Side-chain preferences of a minibinder against a SnoaL-like protein

The starting design is a helical minibinder of 74 residues that sits against a SnoaL-like domain-containing protein from Sordariales, mainly through its third and fourth helices and the loop between them. All structures here are modelled, and every effect on binding is a prediction rather than a measurement.

Starting design: SDLLAILEKAGSNQKKLLEALEYAREVVKKSDIPEKPELLERVDDKIKALKNGFTIYAFLIYLFRRIERILEEN

Target: MSPAHHAELREAIKKTVDMFVRGYQVASEHKDTKYLSTVLTPDCTRYFSPASFLVLYGAPPGVGLDNAAYEASFAAELPYGWCVGSDLANVTIDTDARTAAATSTYTMQFADGTTLADFEFAWFLNFSADGARVSKIVEWVDATTTGTFHAKIKELQAKAEAGEK

Folding the sequences together gives this model.
Amino acid sequence: MSPAHHAELREAIKKTVDMFVRGYQVASEHKDTKYLSTVLTPDCTRYFSPASFLVLYGAPPGVGLDNAAYEASFAAELPYGWCVGSDLANVTIDTDARTAAATSTYTMQFADGTTLADFEFAWFLNFSADGARVSKIVEWVDATTTGTFHAKIKELQAKAEAGEK
Amino acid sequence: SDLLAILEKAGSNQKKLLEALEYAREVVKKSDIPEKPELLERVDDKIKALKNGFTIYAFLIYLFRRIERILEEN
């Protein structure tokens, strides 16, 4: 691979990482889960870490979600909590491997008017040959803040169902 | 065979999600497949997580799809 090709690939991956990280906010703004997957390959698979997070949520090691399953999960939460701020940091790109690592920090808005700030993630991503799409995701979560987010979502879901009765 | 439909109907309702998991457990329990001990463990892990308030709908979809696939292959 020539130096010019590496430079082009690096710029493509950099743009794709930014679009990926911002996708949560864009999907929230449009209320459309398809924005989570426009930057992904159709066969993209999402994995989760650390192992303690999987144990806490009763998920097996190596659980891999396809785009549709993840979209359905996001859609289930979207009426109750959504992303209103996103920040990308710590981007590291390997053009030979077509991988990147990055961190993101989100601000979430809840339907009751409260917010969750400093919702932090780390990402390990693989890319298509042209760098324009993500082909594999390893999502590293903070189980404490993720638990706080899901506890709030469940609280609001339960209130909505009680009001329906 | 109707596992995913039951899960979809449950949506985010915690009581209905538990009912869907209990149903899946019975379906696996009544099956005669080599994966039964492992699948029962996976369902029981998910029931425990749900009761403790640790639920991600996508992980339920993953489990239910896996059960349906294995049952169809046997």

On the binder's fourth helix, Phe59 occupies a hydrophobic pocket formed by target Phe48, Phe53, Leu54, Tyr57, Ala59, Val63 and Leu65. The third helix lies along target residues 57 to 60, while binder residues 12 to 14 meet a polar helix bearing target Lys154, Gln157 and Glu161. Each round mutates the working design, meaning the best binder so far.

Round 1 changes tyrosine 57 to histidine on the fourth helix, where the tyrosine touches target Ala72 and Ser73. Under this mutation, predicted affinity goes down. Histidine keeps the same contacts, so they do not explain the loss.

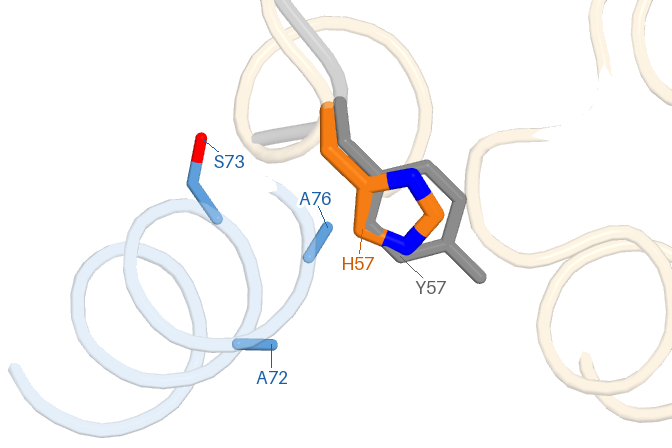
Tyrosine 57 to histidine near target Ala72, Ser73 and Ala76, with the old side chain gray, the new one orange and target residues blue. Throughout, dashed lines are the polar contacts of just the one model drawn; the discussion ignores those that don't recur across predictions.

Round 2 combines phenylalanine 54 to methionine, isoleucine 56 to valine and arginine 65 to tyrosine. The two loop residues cover target Phe53, Leu56, Tyr57 and His150, and the arginine forms a salt bridge with target Asp66. The modelled grip is greatly loosened. No reliable pose emerges, and no single mutation can be blamed.

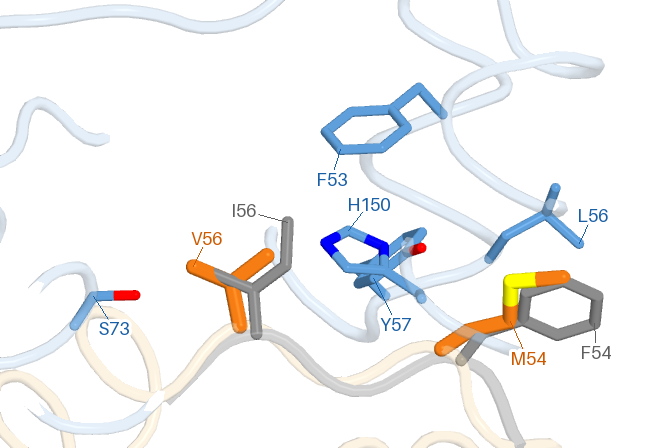
Isoleucine 56 to valine and phenylalanine 54 to methionine, near target Phe53, Leu56, Tyr57 and His150.

Round 3 changes alanine 58 to asparagine, phenylalanine 59 to leucine and arginine 65 to lysine, at positions facing target Leu65, the pocket and target Asp66 respectively. This variant should bind far less tightly than the working design. Its placement is uncertain, and the three effects cannot be separated.

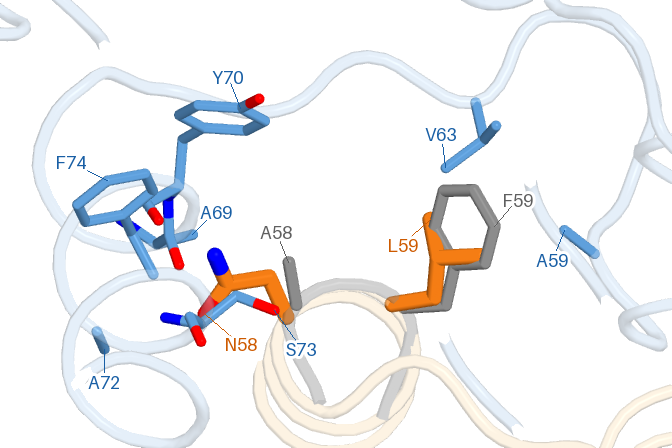
Phenylalanine 59 to leucine and alanine 58 to asparagine, laid onto the earlier pose near target Val63, Ala69 and Ser73.

Round 4 changes only the pocket residue, phenylalanine 59 to methionine. Predicted affinity falls steeply. The binder has no dependable position, suggesting that a flexible hydrophobic chain cannot replace the flat ring.

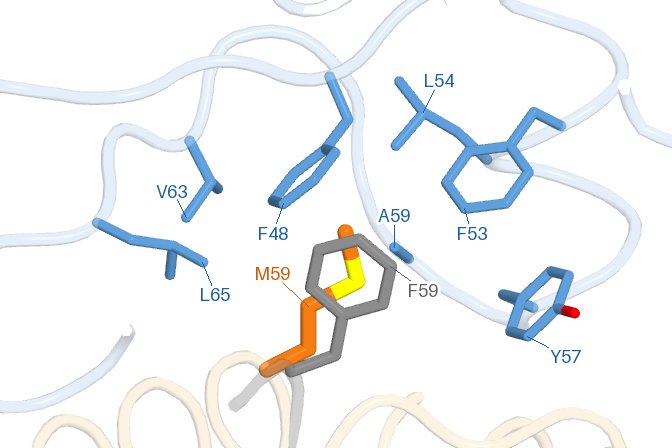
Phenylalanine 59 to methionine among target Phe48, Phe53, Leu54 and Leu65.

Round 5 alters the third helix by lysine 46 to tyrosine, replacing a hydrogen-bond donor to the backbone of target Tyr57 and Gly58. The computed grip stays about as it was, and the mutation is not kept. The ring lies on target Gly58, Ala59 and Pro60, perhaps trading hydrogen bonds for packing of similar worth.

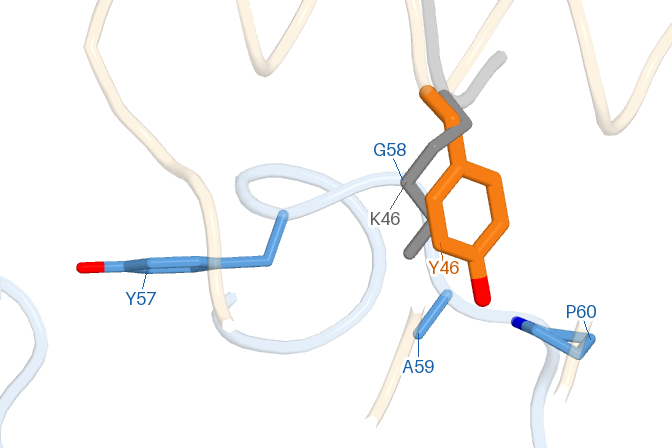
Lysine 46 to tyrosine beside target Gly58, Ala59 and Pro60.

Round 6 changes arginine 42 to tyrosine, where the third helix touches target Pro60. The variant should bind more tightly, and it becomes the working design. Binder Tyr42 and Tyr62 now both meet that proline, whose ring plausibly favors aromatic partners.

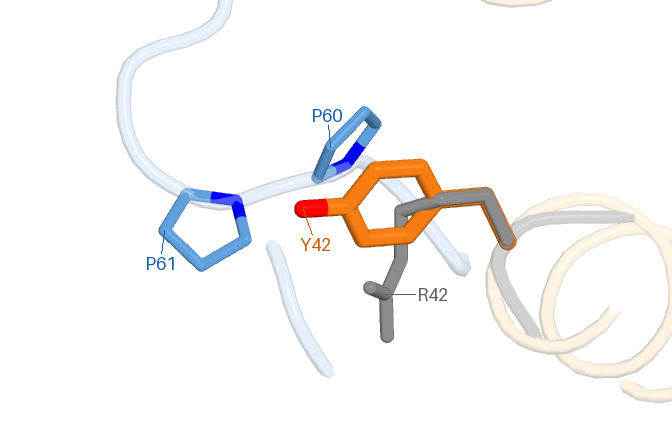
Arginine 42 to tyrosine beside target Pro60 and Pro61.

Round 7 changes serine 12 to arginine, in a loop touching target Gln157. Expected affinity goes down. Arginine adds contact with target Ala76 and Tyr80, including a hydrogen bond to the alanine's backbone, but ordering a long charged chain may cost more than this returns.

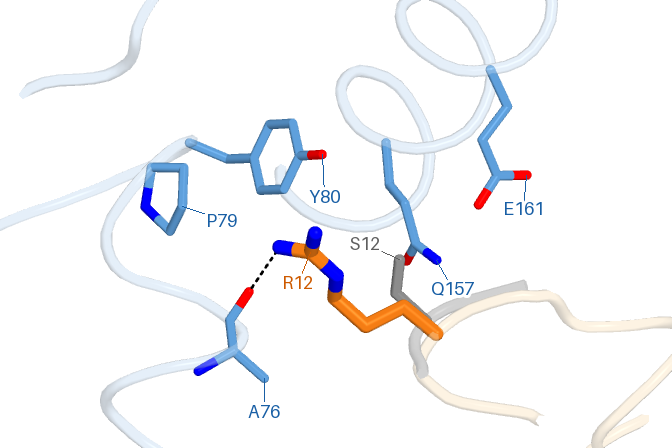
Serine 12 to arginine near target Ala76, Tyr80 and Gln157.

Round 8 alters the binder by phenylalanine 54 to arginine, over target Leu56 and Tyr57. The predicted grip is essentially unchanged, and phenylalanine stays. Arginine touches the same residues, probably through its aliphatic stem, while hydrogen bonds appear elsewhere to target Lys154 and Gln157.

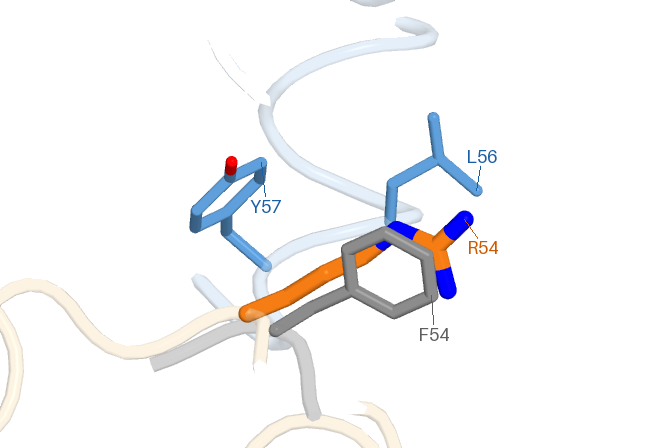
Phenylalanine 54 to arginine beside target Leu56 and Tyr57.

Round 9 changes tyrosine 57 to asparagine, against target Ala72 and Ser73. The variant should bind less tightly than the working design. Asparagine reaches only the serine, and binder Ile61 leaves target Ala69, so the large ring may help seat this helix.

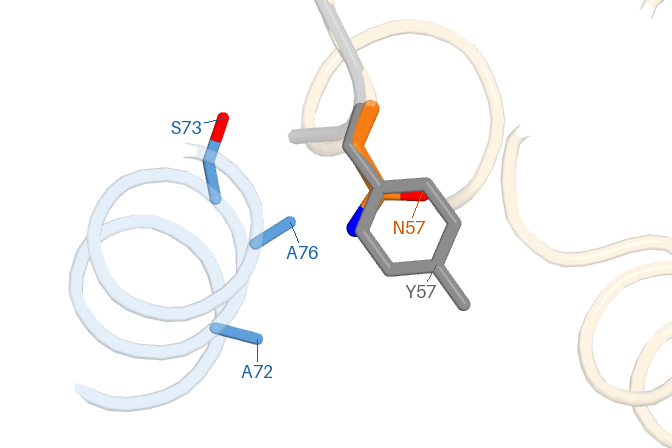
Tyrosine 57 to asparagine near target Ala72, Ser73 and Ala76.

Round 10 combines serine 12 to alanine, asparagine 13 to glycine and phenylalanine 59 to leucine, which face target Gln157, target Glu161 and the pocket. Computed affinity drops sharply. No convincing complex forms; losing the pocket ring is a plausible cause, though it is not isolated here.

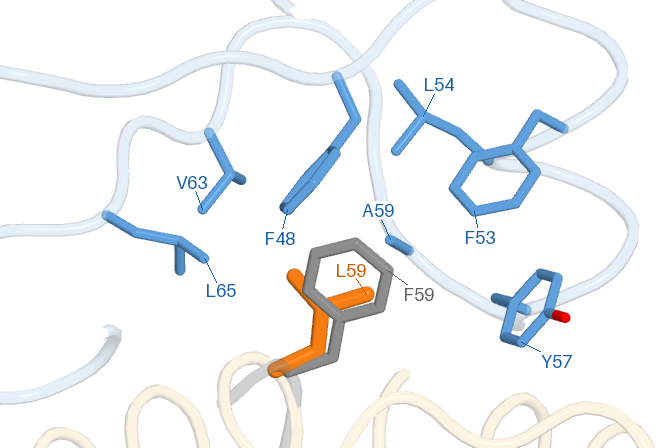
Phenylalanine 59 to leucine among target Phe48, Phe53, Leu54 and Leu65.

Round 11 alters the binder by asparagine 13 to serine, where the amide hydrogen-bonds to target Glu161. The modelled grip remains much the same, and asparagine is retained. Serine preserves the bond, which may be all this position needs.

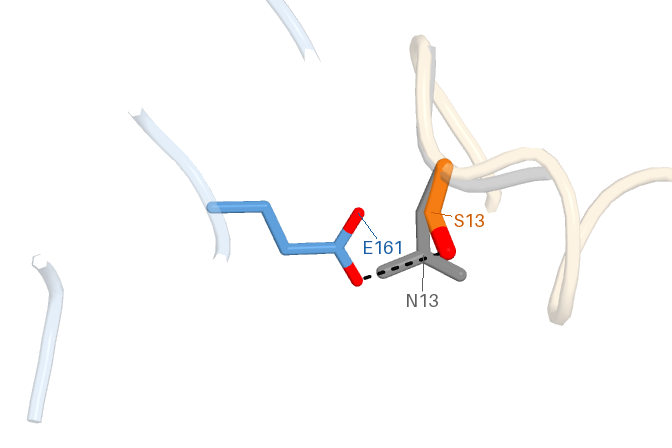
Asparagine 13 to serine beside target Glu161.

Round 12 changes alanine 58 to glutamate. The alanine touches target Leu65 and bonds through its backbone to target Ser73. The variant should bind far less tightly. It cannot be placed reliably, probably because a large charged group fits poorly in this close, partly nonpolar site.

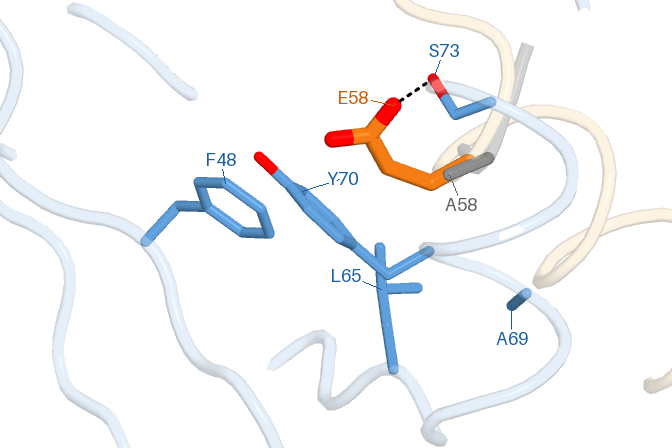
Alanine 58 to glutamate near target Leu65, Ala69, Tyr70 and Ser73.

Round 13 combines lysine 46 to threonine, alanine 49 to tryptophan and tyrosine 57 to asparagine. The first two positions contact target Tyr57, and the third target Ala72 and Ser73. Predicted affinity goes down greatly. The pose is unresolved, and although the asparagine is unfavorable alone, each mutation's share is unknown.

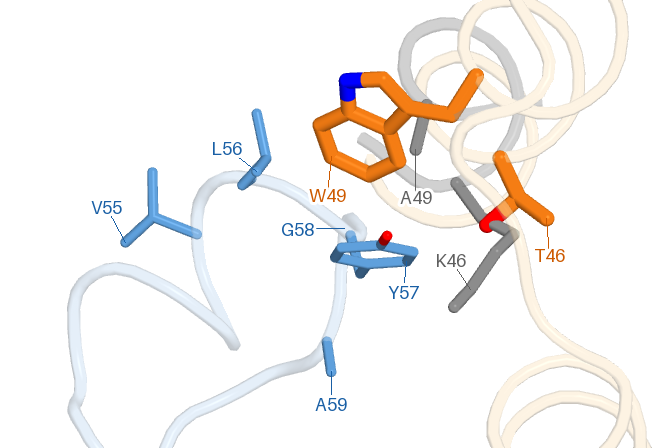
Alanine 49 to tryptophan and lysine 46 to threonine near target Leu56, Tyr57 and Gly58.

Round 14 alters the pocket contact by phenylalanine 59 to glutamine. The expected grip is severely loosened. No settled arrangement is found, consistent with the cost of burying a polar amide among hydrophobic residues.

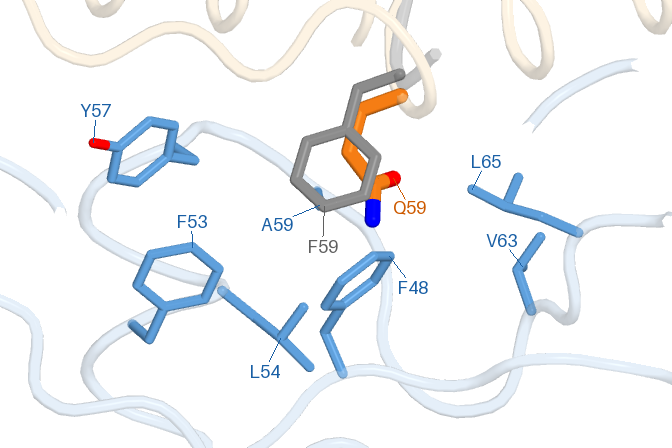
Phenylalanine 59 to glutamine among target Phe48, Phe53, Leu54 and Leu65.

Round 15 changes alanine 58 to glycine, removing the methyl beside target Leu65. The variant should bind more tightly, and it is carried forward. Glycine gives up that contact but keeps its backbone bond to target Ser73, whereas binder Tyr57 loses its own. Binder Gln14 gains target Gln157 and Glu161, and the backbone of binder Lys51 bonds to target Lys154. Removing the methyl may let the binder settle more comfortably.

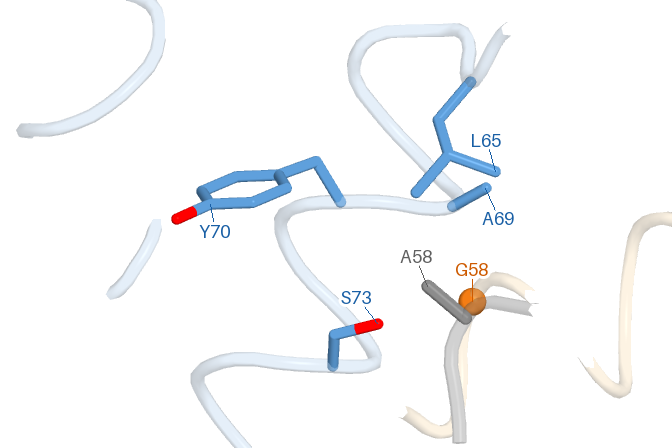
Alanine 58 to glycine near target Leu65, Ala69, Tyr70 and Ser73.

Round 16 changes alanine 49 to lysine, where the third helix rests on target Tyr57. Modelled affinity goes down. Lysine bonds to the backbone of target Val55 and spreads over target residues 56 to 58, but binder Phe54 loses target Gly147, hinting that the added bulk displaces the neighbouring loop.

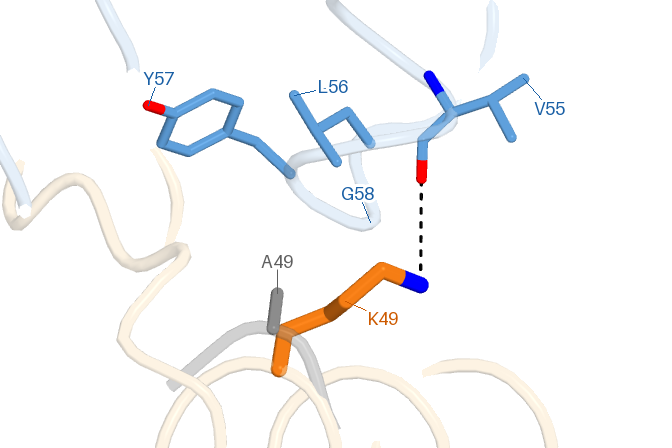
Alanine 49 to lysine near target Val55, Leu56, Tyr57 and Gly58.

Round 17 alters that loop by glycine 53 to glutamine, at a position only grazing target His150, Ala151 and Lys154. The predicted grip is greatly loosened. Glutamine makes equally little contact, yet binder Gln14 loses target Gln157 and Glu161, and binder Phe54 loses target Gly147. The loop may need a backbone conformation that favors glycine.

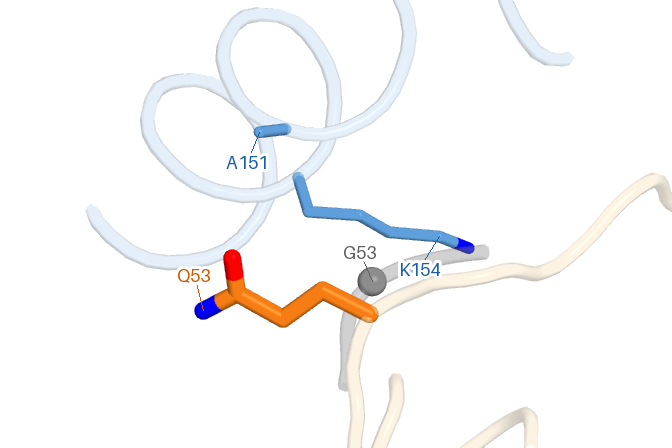
Glycine 53 to glutamine near target Ala151 and Lys154.

Round 18 combines glycine 11 to valine, glutamine 14 to aspartate and lysine 46 to phenylalanine. The glycine has no lasting partner, the glutamine meets target Gln157 and Glu161, and the lysine bonds to the backbone of target Tyr57. The variant should bind more tightly, and all three mutations are kept. Valine touches target Ala76, aspartate forms a salt bridge with target Lys154, and phenylalanine covers target Gly58, Ala59 and Pro60. Binder Ser12 and Asn13 gain hydrogen bonds, while binder Leu50 and Lys51 lose backbone bonds to target Lys154. Both packing and charge pairing may contribute, but neither is isolated.

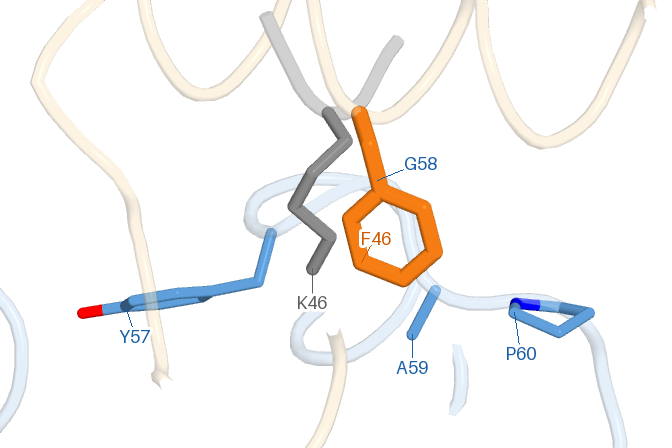
Lysine 46 to phenylalanine beside target Gly58, Ala59 and Pro60.

Round 19 changes phenylalanine 59 to tyrosine, adding a hydroxyl to the ring in the pocket. Predicted affinity goes down. The ring stays inside but loses target Phe53 and Tyr57, and binder Ile56 loses target His150, suggesting that the hydroxyl forces a shift.

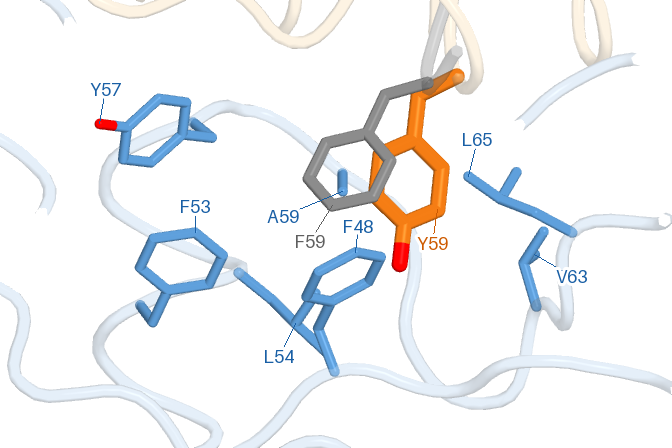
Phenylalanine 59 to tyrosine among target Phe48, Phe53, Tyr57 and Leu65.

The best design overall is that of round 18, which carries Val11, Asp14, Tyr42, Phe46 and Gly58. It is predicted to bind far better than the start, with a confidently modelled interface.

Final design: SDLLAILEKAVSNDKKLLEALEYAREVVKKSDIPEKPELLEYVDDFIKALKNGFTIYGFLIYLFRRIERILEEN

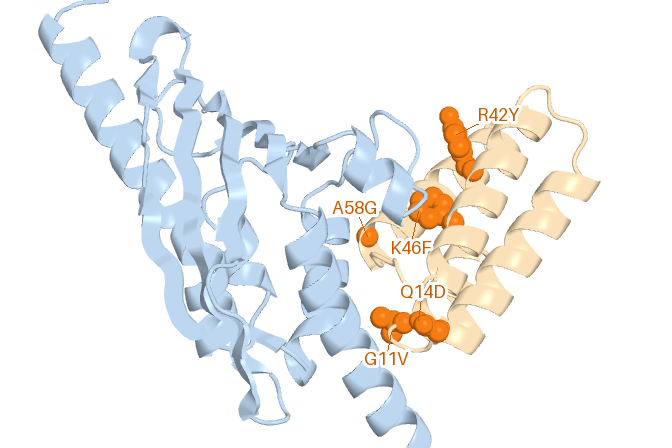
The final complex, with the target pale blue, the binder pale orange and side chains that differ from the start as orange spheres.

The predictions favor a binder anchored by Phe59 in the target's hydrophobic pocket, flanked by glycine at binder position 58 and tyrosine at 57. They also favor tyrosine at binder position 42 against target Pro60, glycine at binder position 53 and a small residue at 49. Binder Val11, Asp14 and Phe46 are supported as a group, while binder Ile56 and Arg65 supply packing and a salt bridge that are never tested alone. Binder positions 13 and 54 tolerate replacements that preserve their main contacts. The predictions disfavor flexible or polar substitutes at binder position 59, smaller residues at 57, and long side chains at 12, 49, 53 and 58, even where these add contacts.